Designing a nanobody against a Pseudomonas DUF2188 protein

The target was a DUF2188 domain-containing protein from Pseudomonas.

Target sequence: MNVYSILKTSSGWGLYRSGSQRAKLEAQAKEDIVRMSAEILIKETASVRIFSADGSFQELRFKEGKLCS

Starting nanobody, numbered sequentially along the chain: QVQLVESGGGSVQPGESLRLSCQASGRTSDLDSTAWYRQAPGKQRELVARISSTGIKLYGDSAWGRFTISRDNTRNTVYLQMTSLNVEDTAVYYCNGRIIYRTRPERTIDYWGRGTQVTVSS

Predicted complex (target, then binder):
Amino acid sequence: MNVYSILKTSSGWGLYRSGSQRAKLEAQAKEDIVRMSAEILIKETASVRIFSADGSFQELRFKEGKLCS
Amino acid sequence: QVQLVESGGGSVQPGESLRLSCQASGRTSDLDSTAWYRQAPGKQRELVARISSTGIKLYGDSAWGRFTISRDNTRNTVYLQMTSLNVEDTAVYYCNGRIIYRTRPERTIDYWGRGTQVTVSS
Repeated sequence: MNVYSILKTSSGWGLYRSGSQRAKLEAQAKEDIVRMSAEILIKETASVRIFSADGSFQELRFKEGKLCS
Repeated sequence: QVQLVESGGGSVQPGESLRLSCQASGRTSDLDSTAWYRQAPGKQRELVARISSTGIKLYGDSAWGRFTISRDNTRNTVYLQMTSLNVEDTAVYYCNGRIIYRTRPERTIDYWGRGTQVTVSS
């Protein structure tokens, strides 16, 4: 299972894989990151930690691997 | 039709930086995304980075953290800023333009540039 985090950055928001300081996905809007993460991770069994703009933990989501239509 | 022209390739030493440009022409308003791919000798072409028409950026595993994709809409140009280059980054870099038709079934069209050589050697 892969672990990801959605974090605020200086330029917007990013999706980060656990253990990496580098974003897999970047956007200005948090909702774009959340939506696109679901699409990019559709075939992965993963957990996604979502943080607020101030850096506090907000919620955890689990995604089961699926075929995307 | 869309035409894509890459520029900015060349030879550099490890640790140096290079900026690639991809200028699009033709029906560029139809593009849903623009991307950089690369192909090293004996390897398959791989995604380096993609930027959507709305500015969402996706990075491939090999480019992660060292490369940045950006777009200048006034010049119809997409850039790939490469930093901390190493020998493994030696490849031909191709610009890709993608159009997605929301038909049933969904259909995509890809346009490709001719590529620009990047060589990293000590």

All structures and changes in binding described here were computed, not measured.

The first trial swapped the binder's tyrosine 59 to leucine in CDR2. Tyr59 had hydrogen-bonded to the target's Lys24 and rested against its Glu26. The swap probably left the binder holding the target less tightly. No reliable complex emerged, perhaps because leucine offered neither a flat ring nor a polar group to this charged surface.

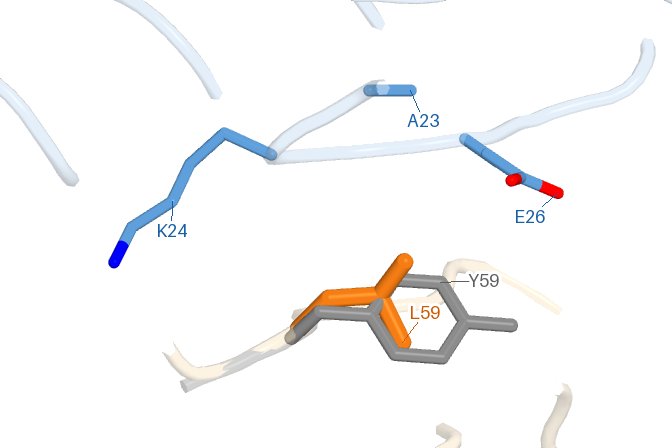
Tyrosine 59 to leucine, overlaid on the starting pose near target Lys24 and Glu26, with the old side chain gray, the new one orange and target residues blue. The close-ups each come from a single predicted structure, whose polar contacts are dashed; the discussion ignores those that don't recur across predictions.

The second trial swapped glycine 55 to asparagine, isoleucine 56 to leucine and tyrosine 59 to asparagine. Gly55 had grazed target Glu26, Ile56 had lain against target Asp32 and Met36, and Tyr59 had met Lys24 and Glu26. Compared with the incumbent, still the starting design, the variant showed a predicted loss of affinity. Its placement was uncertain, and no single swap could be blamed.

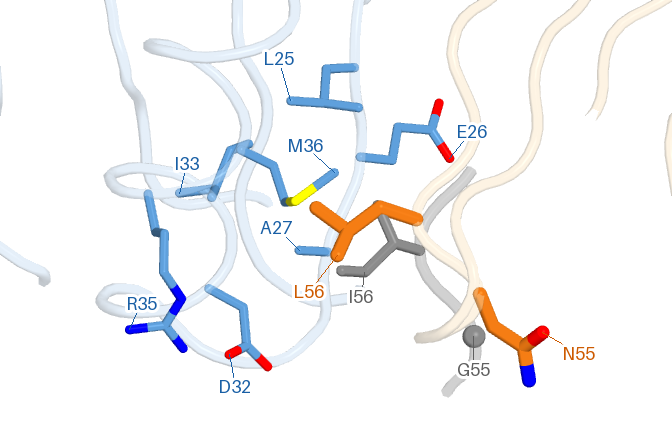
Isoleucine 56 to leucine and glycine 55 to asparagine, near target Glu26, Asp32 and Met36.

The third trial swapped lysine 57 to arginine, leucine 58 to glutamate and tyrosine 59 to histidine. The backbones of Lys57 and Tyr59 had paired with target Glu26 and Lys24, while Leu58 touched target Leu25 and Ile40. Together the swaps tightened modelled binding, giving a new incumbent. The backbone pairing survived, Glu58 stayed against Leu25, and Glu26 gained a salt bridge from Arg57 and a hydrogen bond from His59. Better polar partners for that acidic side chain may explain the gain, although no swap was isolated.

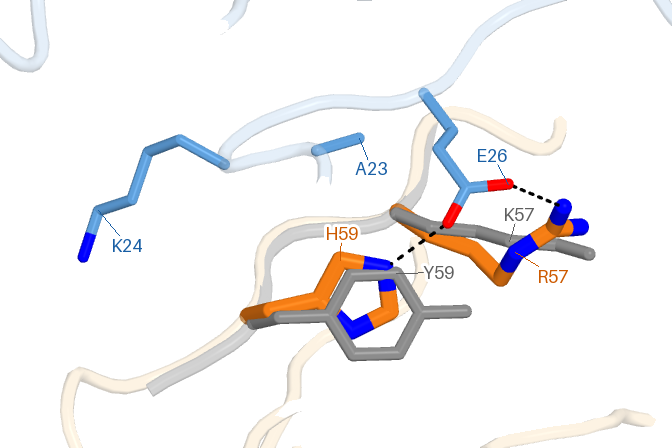
Tyrosine 59 to histidine and lysine 57 to arginine, near target Lys24 and Glu26.

The fourth trial swapped isoleucine 56 to alanine. Ile56 had touched the target's Ala27 and its helical Asp32 and Met36. Our calculations indicated that the swap strongly favored complex formation, and it was carried forward. Ala56 kept only Ala27, but the binder shifted: its Ser52 reached Met36, and its Glu58 replaced Asp61 in a salt bridge with target Lys24. Removing bulk apparently let the loop settle into a better position.

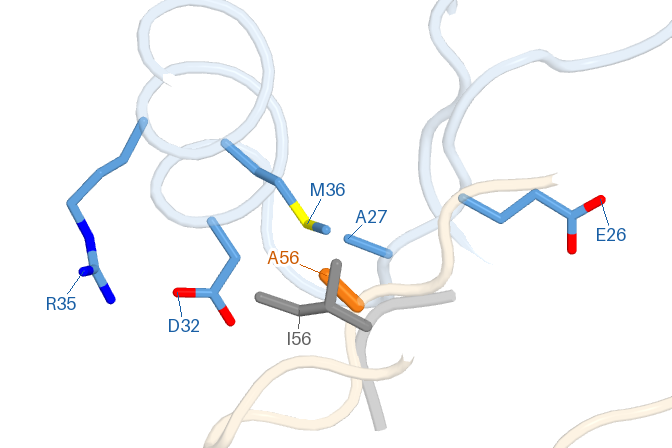
Isoleucine 56 to alanine, near target Ala27, Asp32 and Met36.

The fifth trial swapped serine 52, which rested against target Met36, to glycine. Per the model, affinity probably changed little, so the incumbent stayed. Gly52 only brushed Met36, but the binder's Ala56 now touched it, possibly compensating.

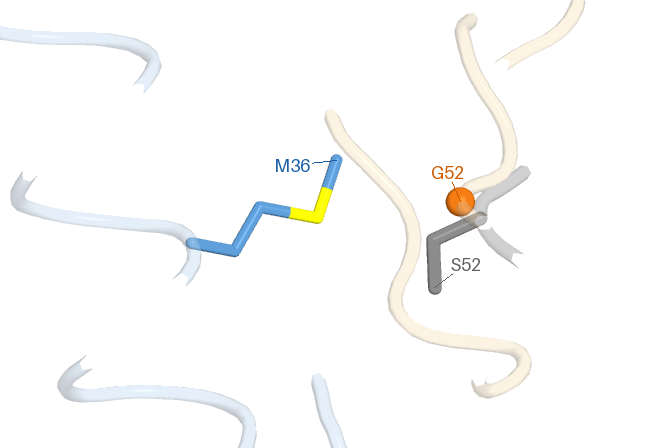
Serine 52 to glycine, beside target Met36.

The sixth trial swapped the same serine 52, beside target Met36, to arginine. Predicted affinity moved sharply downward. Arg52 kept Met36 and formed a salt bridge with target Glu39, but approached the positively charged target Arg35. Elsewhere the binder's Glu58 lost Lys24, and its Trp64 lost a hydrogen bond to the backbone of Ala23. Repulsion and bulk likely outweighed the new charge pairs.

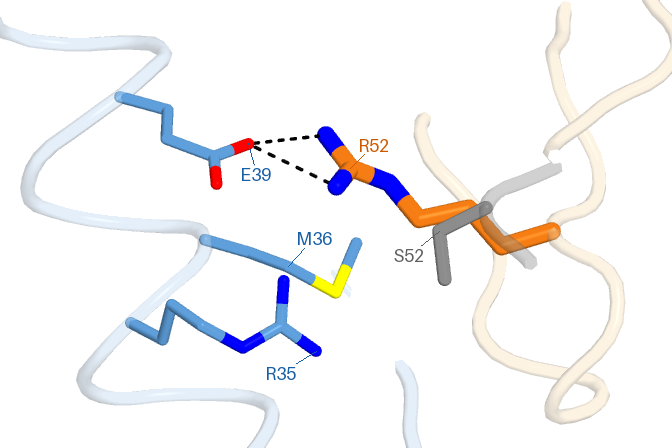
Serine 52 to arginine, near target Arg35, Met36 and Glu39.

The seventh trial swapped histidine 59 to tyrosine and, in CDR3, arginine 104 to glutamate and glutamate 106 to isoleucine. His59 had hydrogen-bonded to target Lys24 and Glu26, and Arg104 to the backbone of target Ser69. Glu106 had formed a salt bridge with target Lys66 and touched Cys68. The swaps probably left binding much weaker. No dependable pose was found, possibly because both loops gave up polar contacts at once.

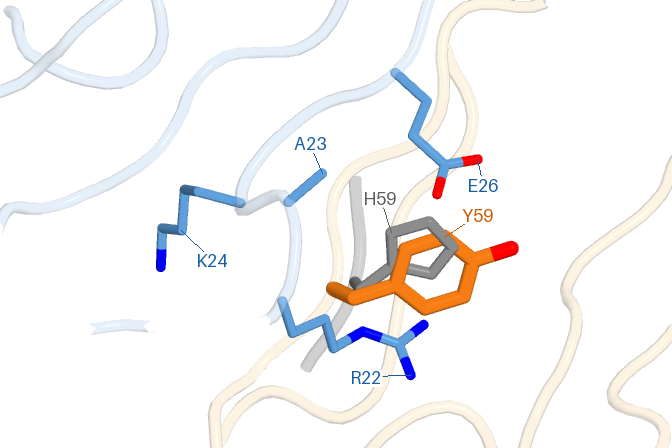
Histidine 59 to tyrosine, near target Lys24 and Glu26.

The eighth trial swapped alanine 56 to asparagine, arginine 57 to tyrosine and glutamate 106 to isoleucine. The old residues had met, respectively, the target's Ala27, its Glu26 backbone, and its Lys66 and Cys68. Against the incumbent, the variant showed a large computed loss of affinity. It could not be placed reliably; crowding at 56 and lost charges were plausible but inseparable causes.

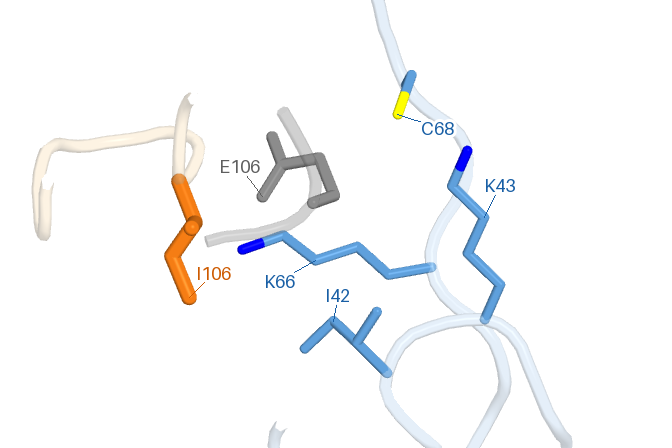
Glutamate 106 to isoleucine, overlaid on the incumbent's pose near target Ile42, Lys66 and Cys68.

The ninth trial swapped arginine 50 to lysine, isoleucine 100 to valine and arginine 107 to leucine. Arg50 had skimmed target Met36, Ile100 had lain against target Glu39, and Arg107 had hydrogen-bonded to the backbone of target Ser69. Built into the incumbent, the swaps greatly loosened predicted binding. No trustworthy complex remained, and the old contacts did not explain so large a fall.

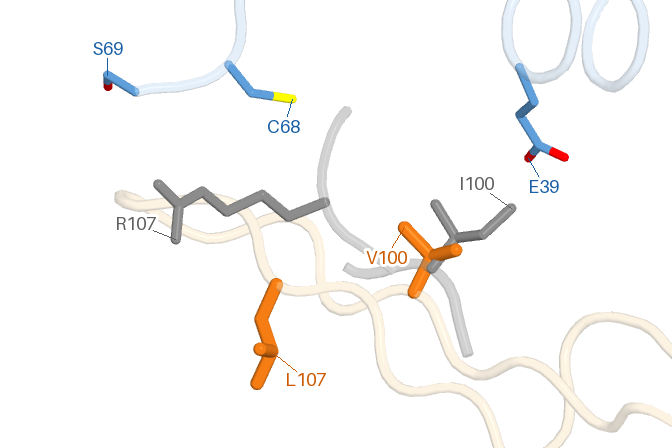
Arginine 107 to leucine and isoleucine 100 to valine, overlaid on the incumbent's pose near target Glu39 and Ser69.

The tenth trial swapped glutamate 58 to arginine. Glu58 had lain among target Lys24, Leu25 and Ile40, forming a salt bridge with the lysine. Calculations indicated that the swap strongly disfavored complex formation. The pose became uncertain. Since neutral leucine had been accommodated here, repulsion from Lys24 probably added to the cost of losing the bridge.

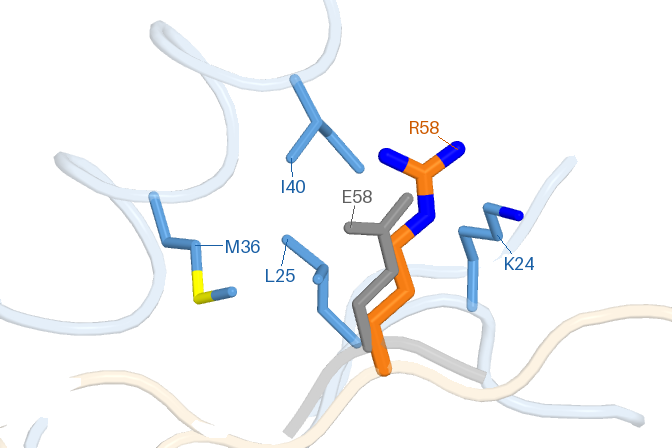
Glutamate 58 to arginine, overlaid on the incumbent's pose near target Lys24, Leu25 and Ile40.

The eleventh trial swapped isoleucine 100, against target Glu39, to histidine. Per the model, this hardly altered affinity, and it was not kept. His100 still touched Glu39, while the binder's Arg102 lost both a salt bridge to Glu39 and an unfavorable approach to Arg35. Those changes may have cancelled.

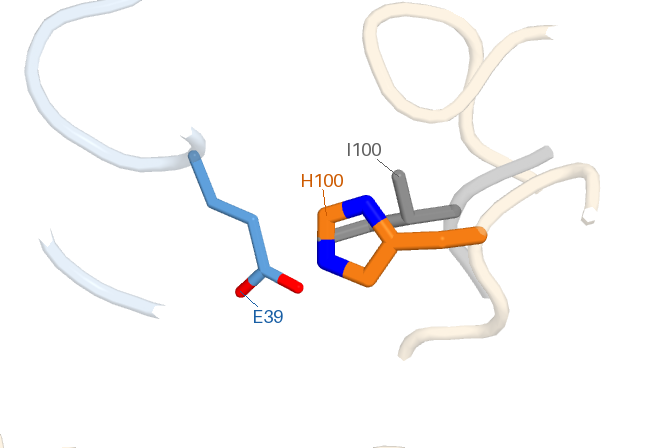
Isoleucine 100 to histidine, beside target Glu39.

The twelfth trial swapped isoleucine 100, that same neighbor of target Glu39, to proline. Computed affinity moved downward. Pro100 made no lasting target contact, and the binder's Ser52 and Glu58 let go of Met36 and Lys24. Proline's constrained backbone may have reshaped CDR3 and disturbed how the binder sat.

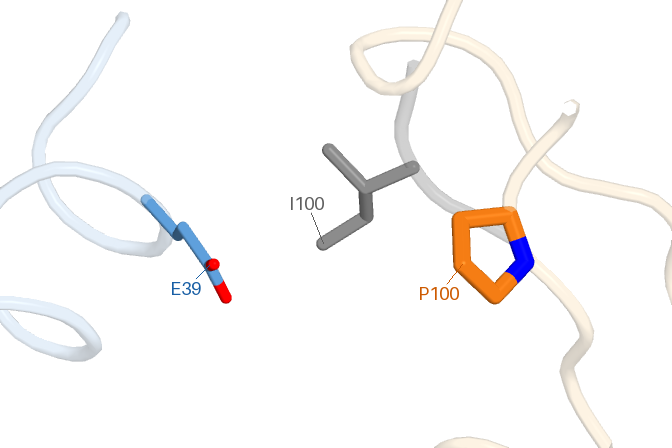
Isoleucine 100 to proline, beside target Glu39.

The thirteenth trial swapped serine 52 to glycine, glycine 55 to asparagine and glutamate 106 to asparagine. Ser52 had touched target Met36, Gly55 had no lasting contact, and Glu106 had engaged target Lys66 and Cys68. The swaps probably left the binder holding more tightly, and this became the incumbent. Gly52 grazed Met36, which Ala56 now touched, and Asn55 stayed free. Asn106 and Ile100 both met target Ile42, although the binder's own Asp32 came near the like-charged target Glu39. Covering hydrophobic Ile42 may have helped. Gly52 alone had been neutral, but the credit could not be divided further.

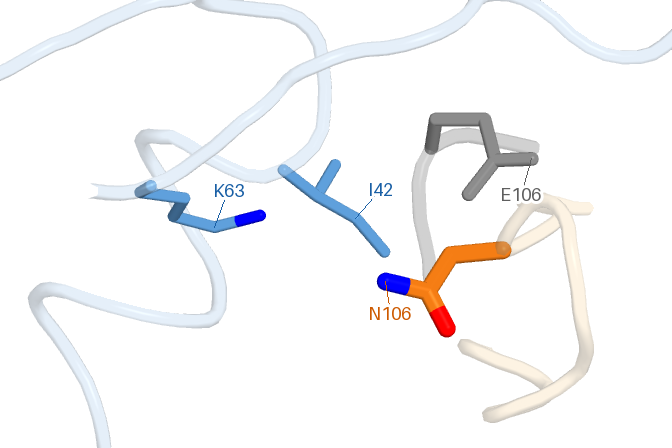
Glutamate 106 to asparagine, with the old binder overlaid on the new pose near target Ile42 and Lys63.

The fourteenth trial swapped arginine 57, whose backbone paired with target Glu26, to asparagine. Relative to the incumbent, the variant showed a steep predicted loss of affinity, with no credible pose. The backbone contact alone did not explain this; a long positive side chain near acidic Glu26 may have mattered.

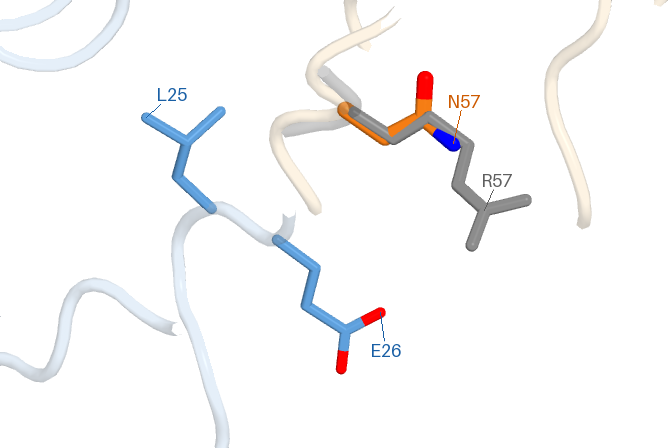
Arginine 57 to asparagine, near target Leu25 and Glu26.

The fifteenth trial swapped CDR3 arginine 102, by now only grazing target Glu39, to lysine. Engineered into the incumbent, the swap roughly preserved modelled binding and was not kept. Lys102 found no stable partner, and the binder's Ile100 slipped off Ile42. The arginine had apparently contributed little.

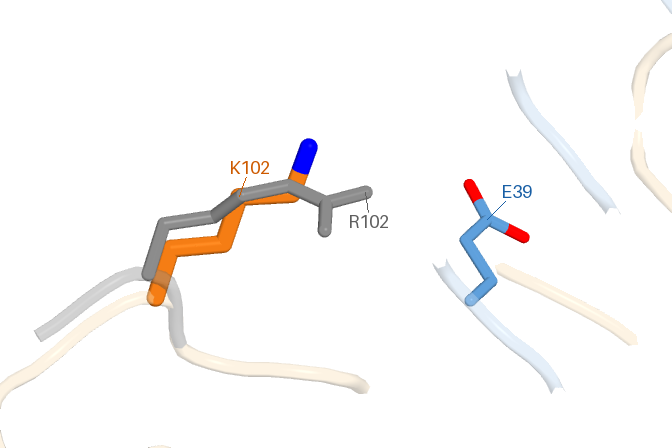
Arginine 102 to lysine, beside target Glu39.

The sixteenth trial swapped arginine 102, with its light touch on target Glu39, to tryptophan. Calculations indicated that this favored complex formation, making a new incumbent. Trp102 lay across target Ala38, Glu39 and Ile42. Its broad ring probably buried a partly hydrophobic patch that neither flexible, charged side chain had covered.

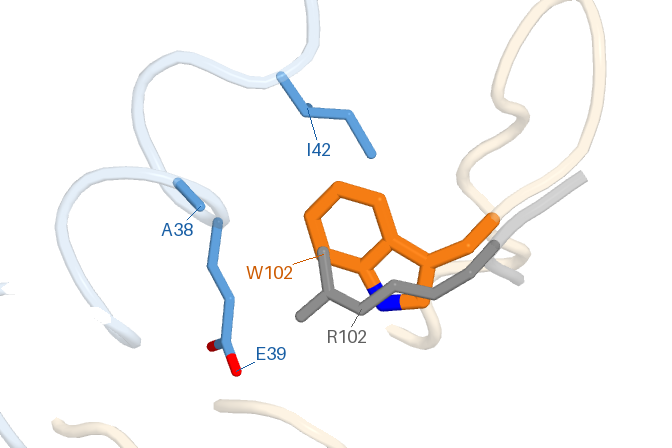
Arginine 102 to tryptophan, near target Ala38, Glu39 and Ile42.

The seventeenth trial swapped alanine 56, against target Met36, to phenylalanine. Per the model, this probably lowered affinity severely. Phe56 reached target Leu25, Ala27 and Met36, but the binder shifted. Its Trp102 and Asn106 gained contacts, while its Arg50 left Met36 and its Thr54 left target Asp32. As with isoleucine, bulk here seemed to prevent the better seating, however much the side chain itself touched.

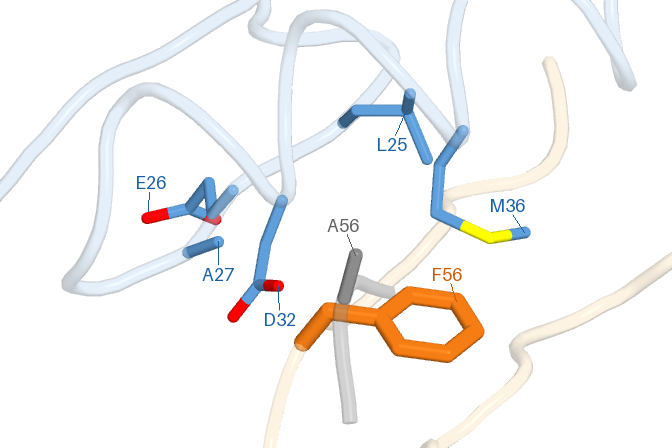
Alanine 56 to phenylalanine, near target Leu25, Ala27 and Met36.

The eighteenth trial swapped arginine 57, backbone partner of target Glu26, to lysine. Predicted affinity scarcely moved, and arginine stayed. Lys57 kept the backbone pairing. Set beside the asparagine result, this suggested that either long, positive side chain would serve.

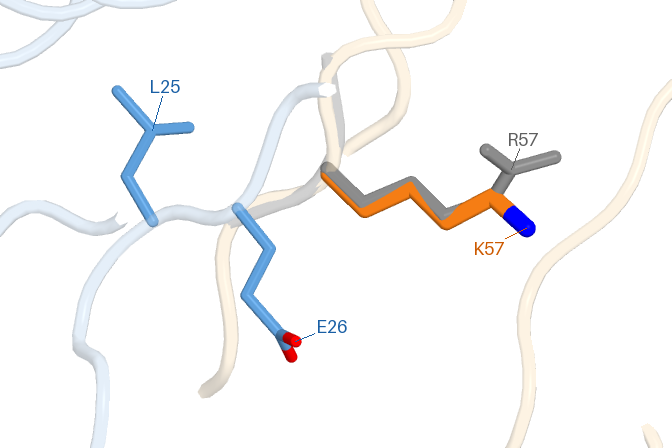
Arginine 57 to lysine, near target Leu25 and Glu26.

The nineteenth trial swapped the binder's aspartate 32, in CDR1, to tyrosine, arginine 57 to methionine and histidine 59 to glutamate. Asp32 had sat near target Glu39, while Arg57 and His59 held target Glu26 and Lys24. The swaps probably left the binder holding far less tightly. No reliable pose remained. Removing a positive charge and adding a negative one beside Glu26 may have outweighed any relief near Glu39.

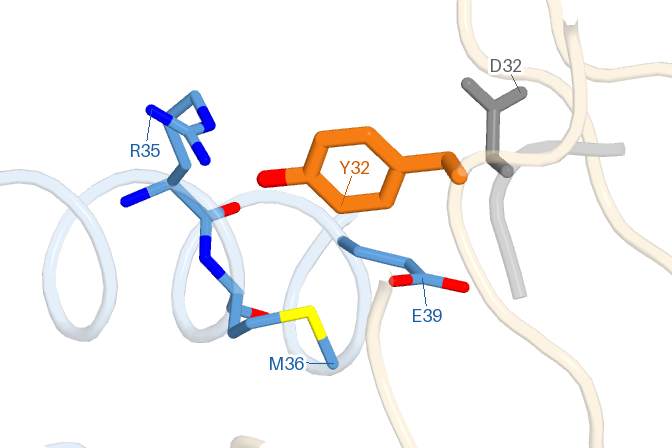
Binder aspartate 32 to tyrosine, near target Arg35, Met36 and Glu39.

The best design overall came from the sixteenth trial, with a confidently modelled interface and much stronger predicted binding than the start. Its changes were Gly52, Asn55, Ala56, Arg57, Glu58, His59, Trp102 and Asn106.

Final sequence: QVQLVESGGGSVQPGESLRLSCQASGRTSDLDSTAWYRQAPGKQRELVARIGSTNAREHGDSAWGRFTISRDNTRNTVYLQMTSLNVEDTAVYYCNGRIIYWTRPNRTIDYWGRGTQVTVSS

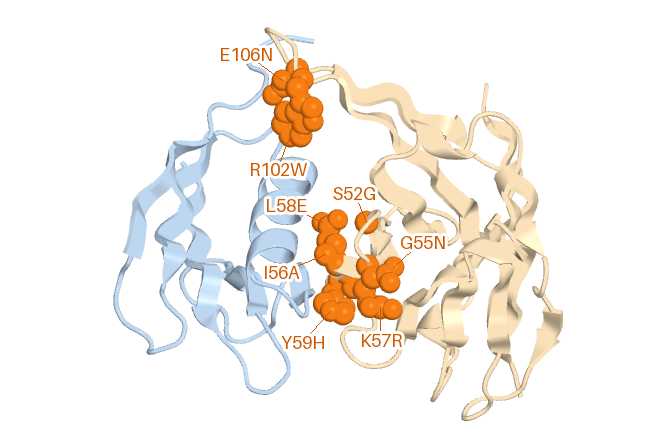
The final complex, with the target pale blue, the binder pale orange and the changed side chains as orange spheres.

The predictions favored a binder that paired its CDR2 backbone with the target strand at Lys24 and Glu26. There they preferred arginine or lysine at binder position 57, glutamate at 58 facing Lys24, and histidine at 59 bonding to Glu26, although the last two were introduced together. Framework Asp61 and Trp64 supported this edge at target Arg17, Arg22 and Ala23, but were never varied. Beside target Met36, the predictions favored small residues: alanine at 56, and glycine or serine at 52. Along the helix toward Ile42, they favored tryptophan at 102, supported by Ile100, Asn106 and Thr108. They disfavored bulk at 56, arginine at 52 or 58, asparagine at 57, leucine at 59 and proline at 100.